The target is a putative heme/steroid binding protein from Clostridium.

Target sequence: MGESISFMEQYNKPISNDEQLQMALRVMSSYFEFKRISEILEAYDRQQKQFTIEELSQYNGKNGKPVYVAVDGIVYDLSNVKQWASGMHFDVVAGKDLTAEFNSHHGIKKVLENKQKVGILI

Starting nanobody, numbered sequentially along the chain: QVQLVESGGGLVQPGGRLRLSCAASGFVSGLSTMQWYRQSPGTERELVAAIAIGTGYTDYGDSVKGRFTISRDNAKTTVYLEMNSLKPEDTATYYCSAWRYTDQYWGRGTQVTVSS

Modelled complex:
Amino acid sequence: MGESISFMEQYNKPISNDEQLQMALRVMSSYFEFKRISEILEAYDRQQKQFTIEELSQYNGKNGKPVYVAVDGIVYDLSNVKQWASGMHFDVVAGKDLTAEFNSHHGIKKVLENKQKVGILI
Amino acid sequence: QVQLVESGGGLVQPGGRLRLSCAASGFVSGLSTMQWYRQSPGTERELVAAIAIGTGYTDYGDSVKGRFTISRDNAKTTVYLEMNSLKPEDTATYYCSAWRYTDQYWGRGTQVTVSS
Repeated sequence: MGESISFMEQYNKPISNDEQLQMALRVMSSYFEFKRISEILEAYDRQQKQFTIEELSQYNGKNGKPVYVAVDGIVYDLSNVKQWASGMHFDVVAGKDLTAEFNSHHGIKKVLENKQKVGILI
Repeated sequence: QVQLVESGGGLVQPGGRLRLSCAASGFVSGLSTMQWYRQSPGTERELVAAIAIGTGYTDYGDSVKGRFTISRDNAKTTVYLEMNSLKPEDTATYYCSAWRYTDQYWGRGTQVTVSS
């Protein structure tokens, strides 16, 4: 938290160019940390978005839309999996609930571990 | 949130070339796909090109295939549209668009005019 007293208020004399640079770098670092935390909190909120199966079906990679699939009630963005981009290789699977398909193949679910979660299927 | 700023539009003769740029800023870490659309007065907005930000996979509208190329910079915050063999029918306002989660963001557009 930024509740400590200001470094500049502690020093009544002009600060050196190096000290000015170090203070600027600290301010920039705090800004990036705040932005990162804000994005994490947004991601948690976005992961609660409820999709109907009809809404999910719209995210099929056509007309510039992302490619979404649902697995075990969780909706994932698979636009950045090459075979799933635009839905071209898996036209029949993009925008669909693939729970059965993913659960029948042990290794496939590991692909989801680093994919962006964008909601919940209801 | 996400701001999109297009540049590179202008007046060009038929057969000419232009390169459009779209710079994304703000909360860009969650960008999924980006697109170029275009619209002429009295017509519906149409998809020109799309790119998946992570993989670079691309798709194109039928009327521009083979003439236009979408690409992205290494930082994946700017997309480009290389437009070759331009025709008067390509005259339109060109809009950059991006998807982040279920939200779609739009730039204000840049004008491309292809005229003798």

All structures and binding effects here were computed, not measured.

Trial 1 made the binder edits F27->D + A52->I + T102->Y. F27 lay against target K35, S38 and E39, A52 grazed S79 and N80, and T102 rested on K49, F51 and Y59. As I read the prediction, this was a large loss for binding. No reliable pose emerged. Aspartate may have been repelled by target E39, or the larger residues may have crowded their sites.

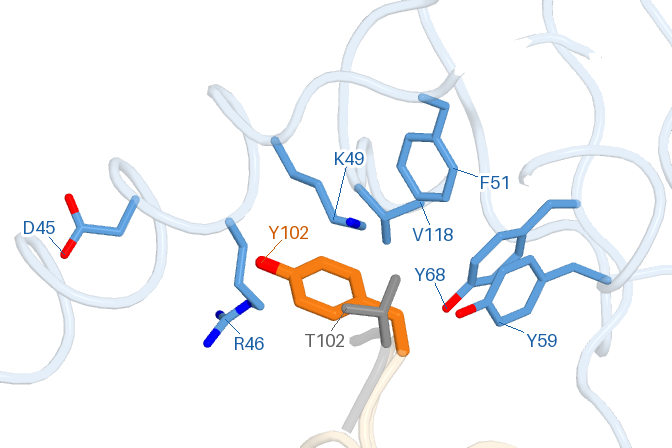
T102->Y near target K49, F51 and Y59, with the old side chain gray, the new one orange and target residues blue. Dashes in these pictures mark polar contacts in a single prediction; the text follows the consensus of the predictions, so the two can differ.

Trial 2 combined S29->K + Y101->Q + T102->V. Binder S29 hydrogen-bonded to target E39, while Y101, in CDR3, contacted R46, Q116 and V118 and made a backbone hydrogen bond to Y68. With these edits in place, the binder was predicted to fall far short of the current lead, still the starting design. Its placement was uncertain, though losing the ring and T102's hydroxyl could both have mattered.

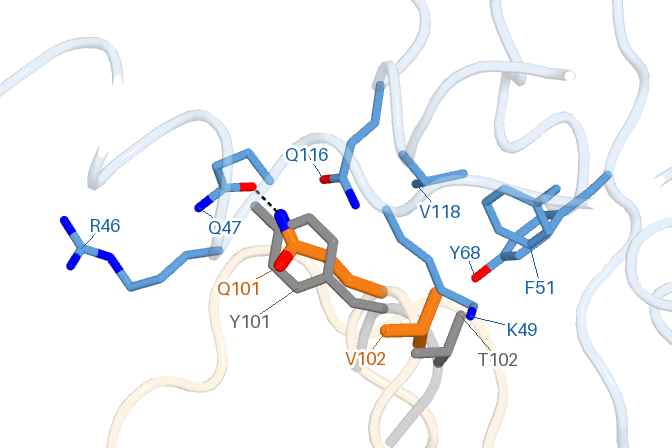
Y101->Q and T102->V among target R46, K49, F51 and Y68.

Trial 3 applied A52->S + Y101->D, altering the light touch on target S79 and N80 and the ring against R46. Predicted binding went down steeply, with no dependable pose. Aspartate might complement an arginine, but it probably could not replace a broad aromatic surface.

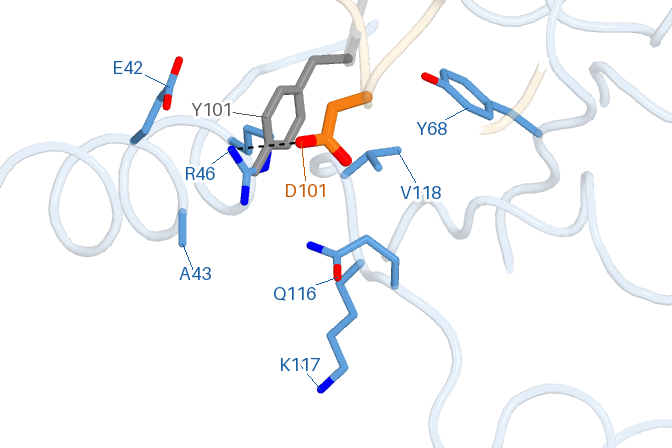
Y101->D near target E42, R46 and Y68.

Trial 4 paired Y57->N + Y101->Q, replacing tyrosines that leaned on target A85 and R46, respectively. Carrying both, the binder was expected to attach far less firmly. No credible pose was found, and suspicion fell on position 101, common to three trials running.

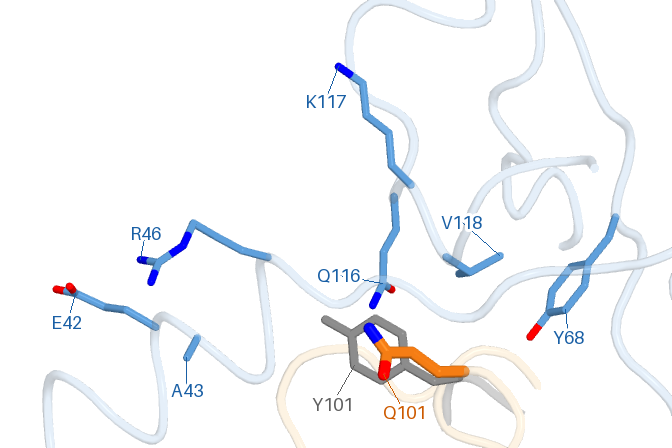
Y101->Q near target R46, Q116 and V118.

Trial 5 made S32->L + G54->N + D103->Y. Binder S32 touched target P66 and hydrogen-bonded to D77 and S79, G54's backbone bonded to N80, and D103 formed a salt bridge with R46. As far as predicted binding went, the set was highly detrimental. The pose was unresolved, perhaps because leucine lacks a hydroxyl and tyrosine lacks the charge for that bridge.

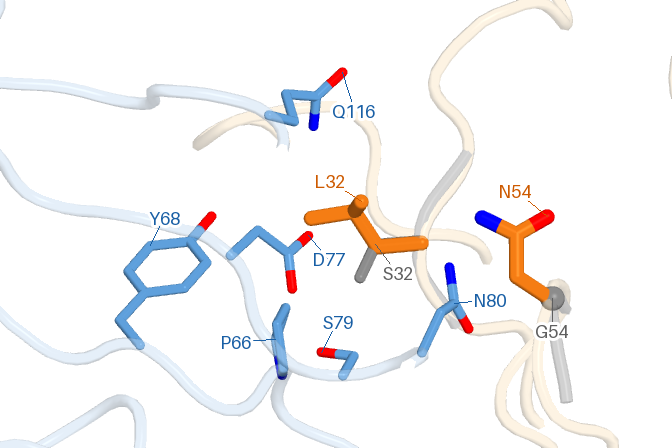
S32->L and G54->N laid onto the earlier design's pose, near target D77, S79 and N80.

Trial 6 introduced F27->Y + G54->E + Y57->G, at binder positions touching the target's K35 to E39 stretch, N80 and A85, respectively. Predicted affinity improved, and this became the current lead. E54 kept the backbone bond to target N80 and also packed against it, while Y27 and G57 had no lasting contacts. Binder G30 and S32 gained backbone bonds to Q116 and N80, though G26 and T33 lost bonds to K35 and G64. A closer fit around N80 may explain the gain, but no edit was isolated.

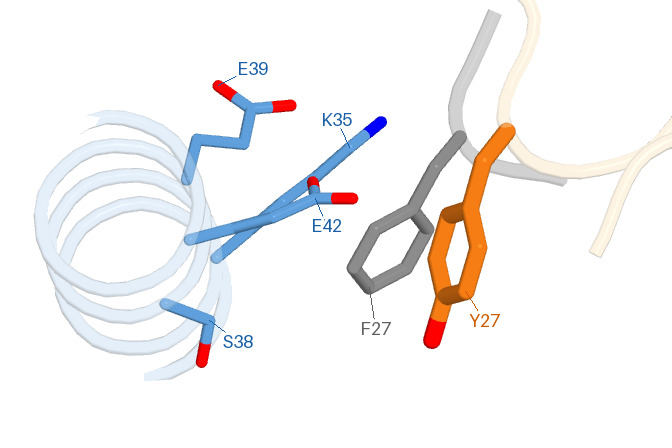
F27->Y beside target K35, S38, E39 and E42.

Trial 7 tested S32->L + E54->Q + Y101->Q on this lead, where binder S32 bonded to target D77 and N80, E54 held N80, and Y101 met R46, Q116 and Y68. I read the result as a heavy loss for predicted binding. No pose was trustworthy, plausibly because the serine hydroxyl and tyrosine ring went together.

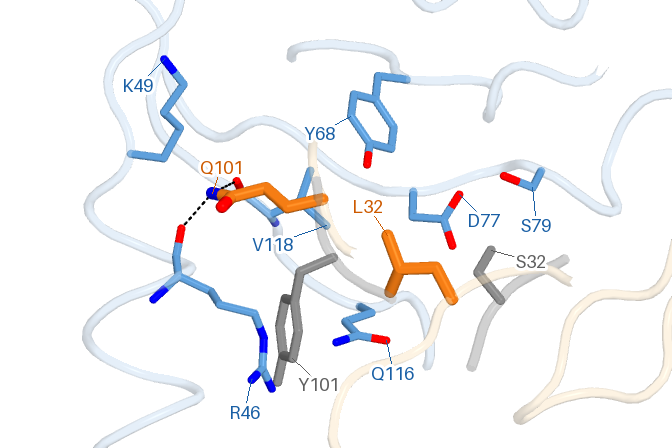
Y101->Q and S32->L near target R46, Y68 and D77.

Trial 8 used E54->G + Y101->G, removing side chains that rested on target N80 and on R46 and Q116. With both in place, the modelled binder greatly underperformed the current lead. The glycines kept their backbone bonds to target N80 and Y68, but the packing vanished, and binder S32, A52 and I53 let go of N80. Backbone bonding alone apparently did not suffice.

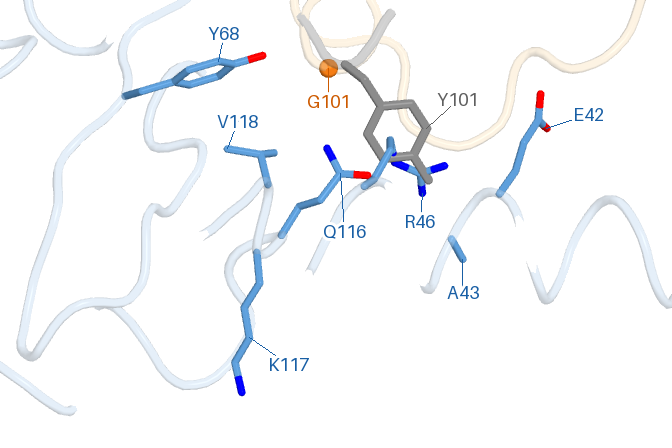
Y101->G near target R46, Y68 and Q116.

Trial 9 applied G30->T + W99->I. Binder G30's backbone bonded to target Q116, and W99 covered Y59, K65 and P66 while bonding to the G64 backbone. Computed binding dropped sharply. T30 touched Q116 without the bond, I99 reached only K65 and P66, and several N80 contacts disappeared. Isoleucine probably lacked the indole's reach, and threonine may have constrained the loop.

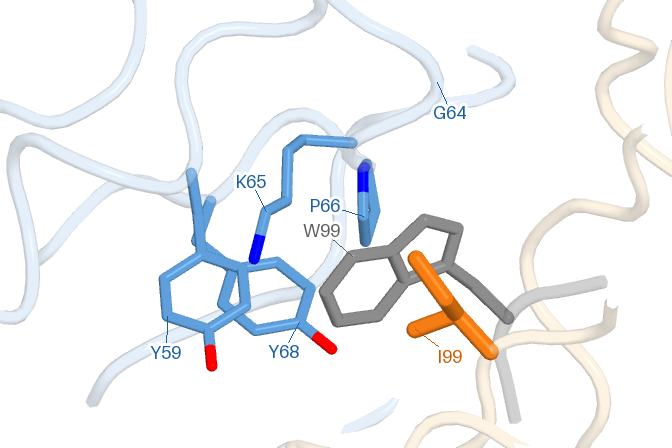
W99->I near target Y59, G64, K65 and P66.

Trial 10 combined A52->G + E54->G + Y101->R, changing two binder residues against target N80 and the ring against R46. Carrying these, the binder was predicted to hold much less firmly, and no clear pose formed. The glycines removed packing surface, and arginine may have repelled target R46.

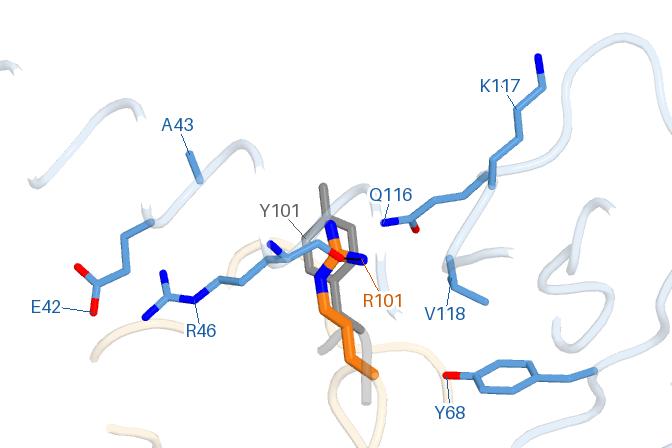
Y101->R near target E42, R46 and Q116.

Trial 11 paired T55->L + Y101->A. Binder T55 touched target N80 and bonded to it through the backbone, while Y101 lay on R46 and Q116. For predicted binding, the pair was severely detrimental. Without a reliable pose I could only infer that alanine covered too little or leucine took too much room.

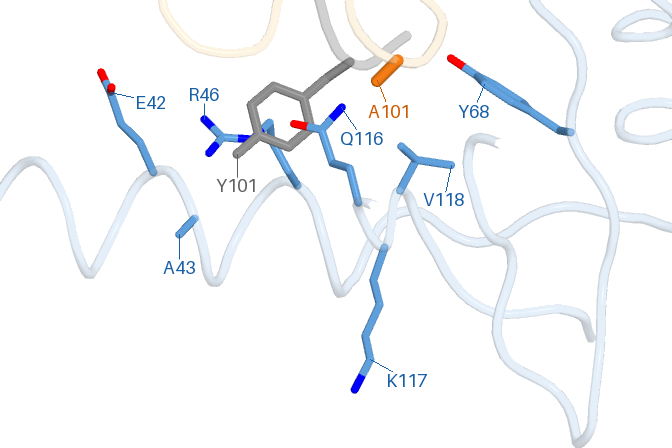
Y101->A near target R46, Y68 and Q116.

Trial 12 made A52->Y + Y101->F, at binder positions facing target N80 and the R46 and Q116 pair. Predicted affinity worsened greatly. F101 kept R46 and Y68 but lost Q116. Y52 touched target V67 and S79 and bonded to the G61 and K65 backbones, while binder G30 and S32 lost their bonds to Q116, D77 and N80. The added bulk may have displaced CDR1, so the missing hydroxyl could not be blamed alone.

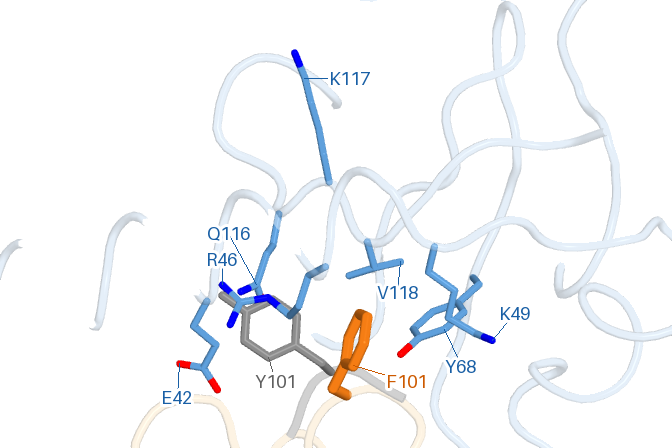
Y101->F near target R46, Y68 and Q116.

Trial 13 introduced I53->L + T102->F. Binder I53's backbone bonded to target N80, and T102 sat against K49 and Y68. To my eye, the prediction showed a major loss for binding. The pose was indeterminate and, as in trial 1, a ring at 102 may have been too large.

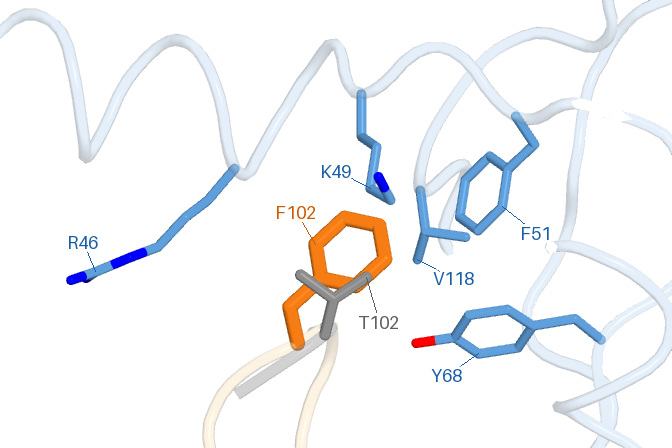
T102->F among target K49, F51 and Y68.

Trial 14 tested Y27->R + T55->A. Binder Y27 had no persistent partner, while T55 touched and bonded to target N80. With these in place, the binder was predicted to outbind the current lead, and it took over. R27 formed a salt bridge with target E42, and A55 kept the N80 contacts while adding K82. Charge pairing with the acidic helix and a snugger CDR2 could each have contributed.

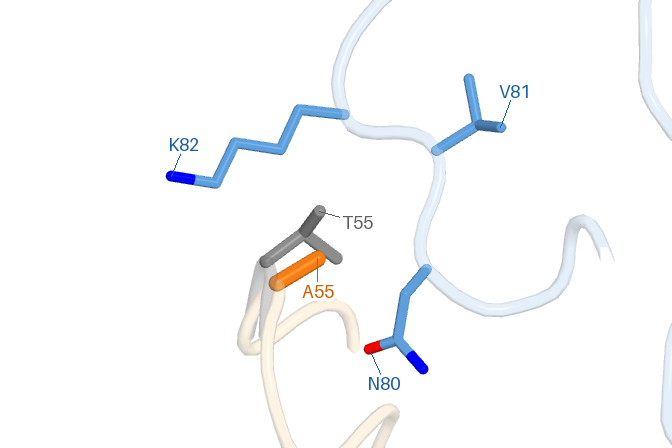
T55->A beside target N80, V81 and K82.

Trial 15 applied R27->F + S32->P + Y101->G, at binder residues engaging target E42, D77 and R46, respectively. Predicted binding fell a long way. The pose shifted, F27 rested on target E39, P32 touched D77 without bonding to it, and G101 kept only its backbone bond to Y68. Binder R100 also lost its salt bridge to E42, so the departure of both bridges probably hurt.

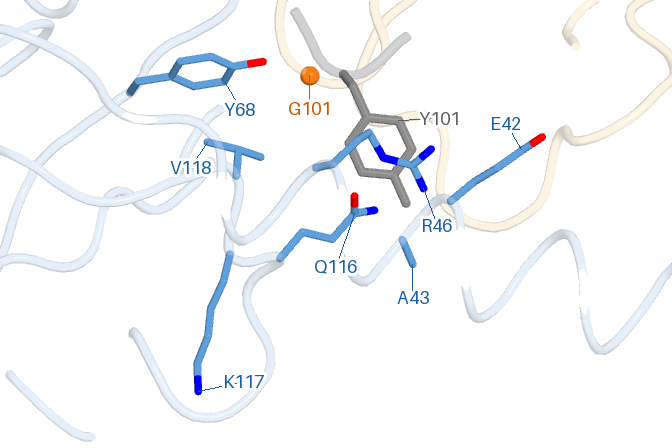
Y101->G near target E42, R46 and Y68.

Trial 16 combined A52->Q + I53->T, at binder residues that respectively touched and backbone-bonded to target N80. Carrying them, the binder was expected to attach far more weakly. Q52 engaged target S79 instead, T53 had no stable contact, and binder S29 and S32 lost their bonds to E39, D77 and N80. As with tyrosine, a longer residue at 52 may have unsettled CDR1.

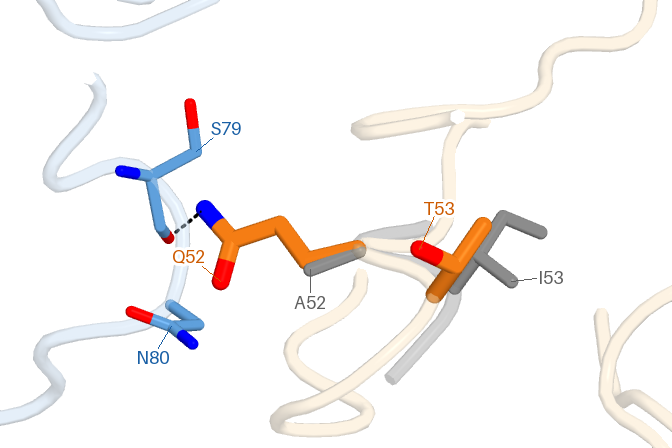
A52->Q and I53->T near target S79 and N80.

Trial 17 made G30->N + R100->L + Y101->V. Binder G30 bonded to target Q116, R100 bridged to E42 despite the like charge of nearby R46, and Y101 lay on R46 and Q116. In terms of predicted binding, this was strongly detrimental. The pose moved, N30 merely touched Q116, L100 had no steady partner, and V101 packed against target K49 and V118. Binder R27 lost E42 too, which likely outweighed any relief of repulsion.

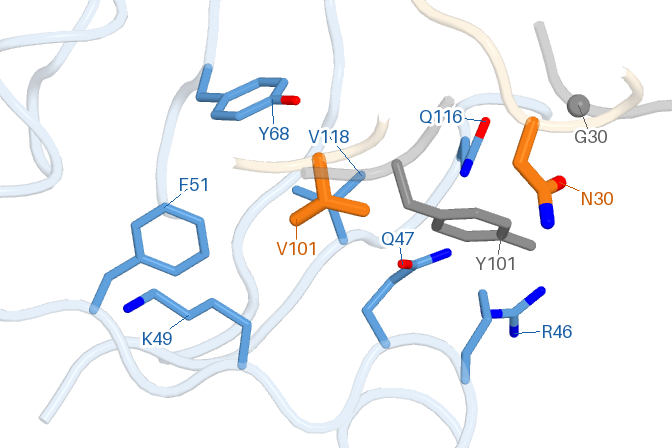
Y101->V and G30->N near target R46, K49, Q116 and V118.

The best design came from trial 14 and carried F27->R + G54->E + T55->A + Y57->G. It was predicted to bind far better than the start, with a confidently modelled interface.

Final sequence: QVQLVESGGGLVQPGGRLRLSCAASGRVSGLSTMQWYRQSPGTERELVAAIAIEAGGTDYGDSVKGRFTISRDNAKTTVYLEMNSLKPEDTATYYCSAWRYTDQYWGRGTQVTVSS

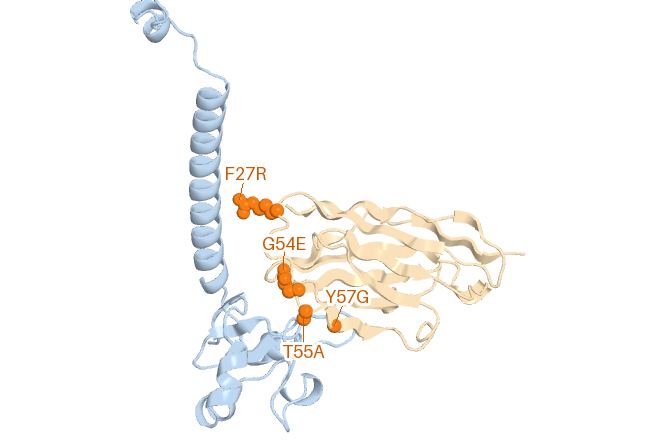
The final complex, target pale blue and binder pale orange, with side chains that differ from the start as orange spheres.

The predictions favor a binder that matches the charges on the target's helix, with R27 and R100 at target E42, S29 at E39 and D103 at R46. In CDR3 they favor tyrosine at 101 against target R46 and Q116, tryptophan at 99 over Y59 and P66, and a compact threonine at 102. In CDR1 they favor glycine at 30 for the backbone bond to target Q116 and serine at 32 for D77. Around target N80, they favor backbone bonds from binder positions 53 to 55, with alanines at 52 and 55 and glutamate at 54.

They argue against replacing binder Y101, adding bulk at 52 or 102, and giving up the salt bridges or the S32 hydroxyl. Every trial combined edits, so each preference remains an inference.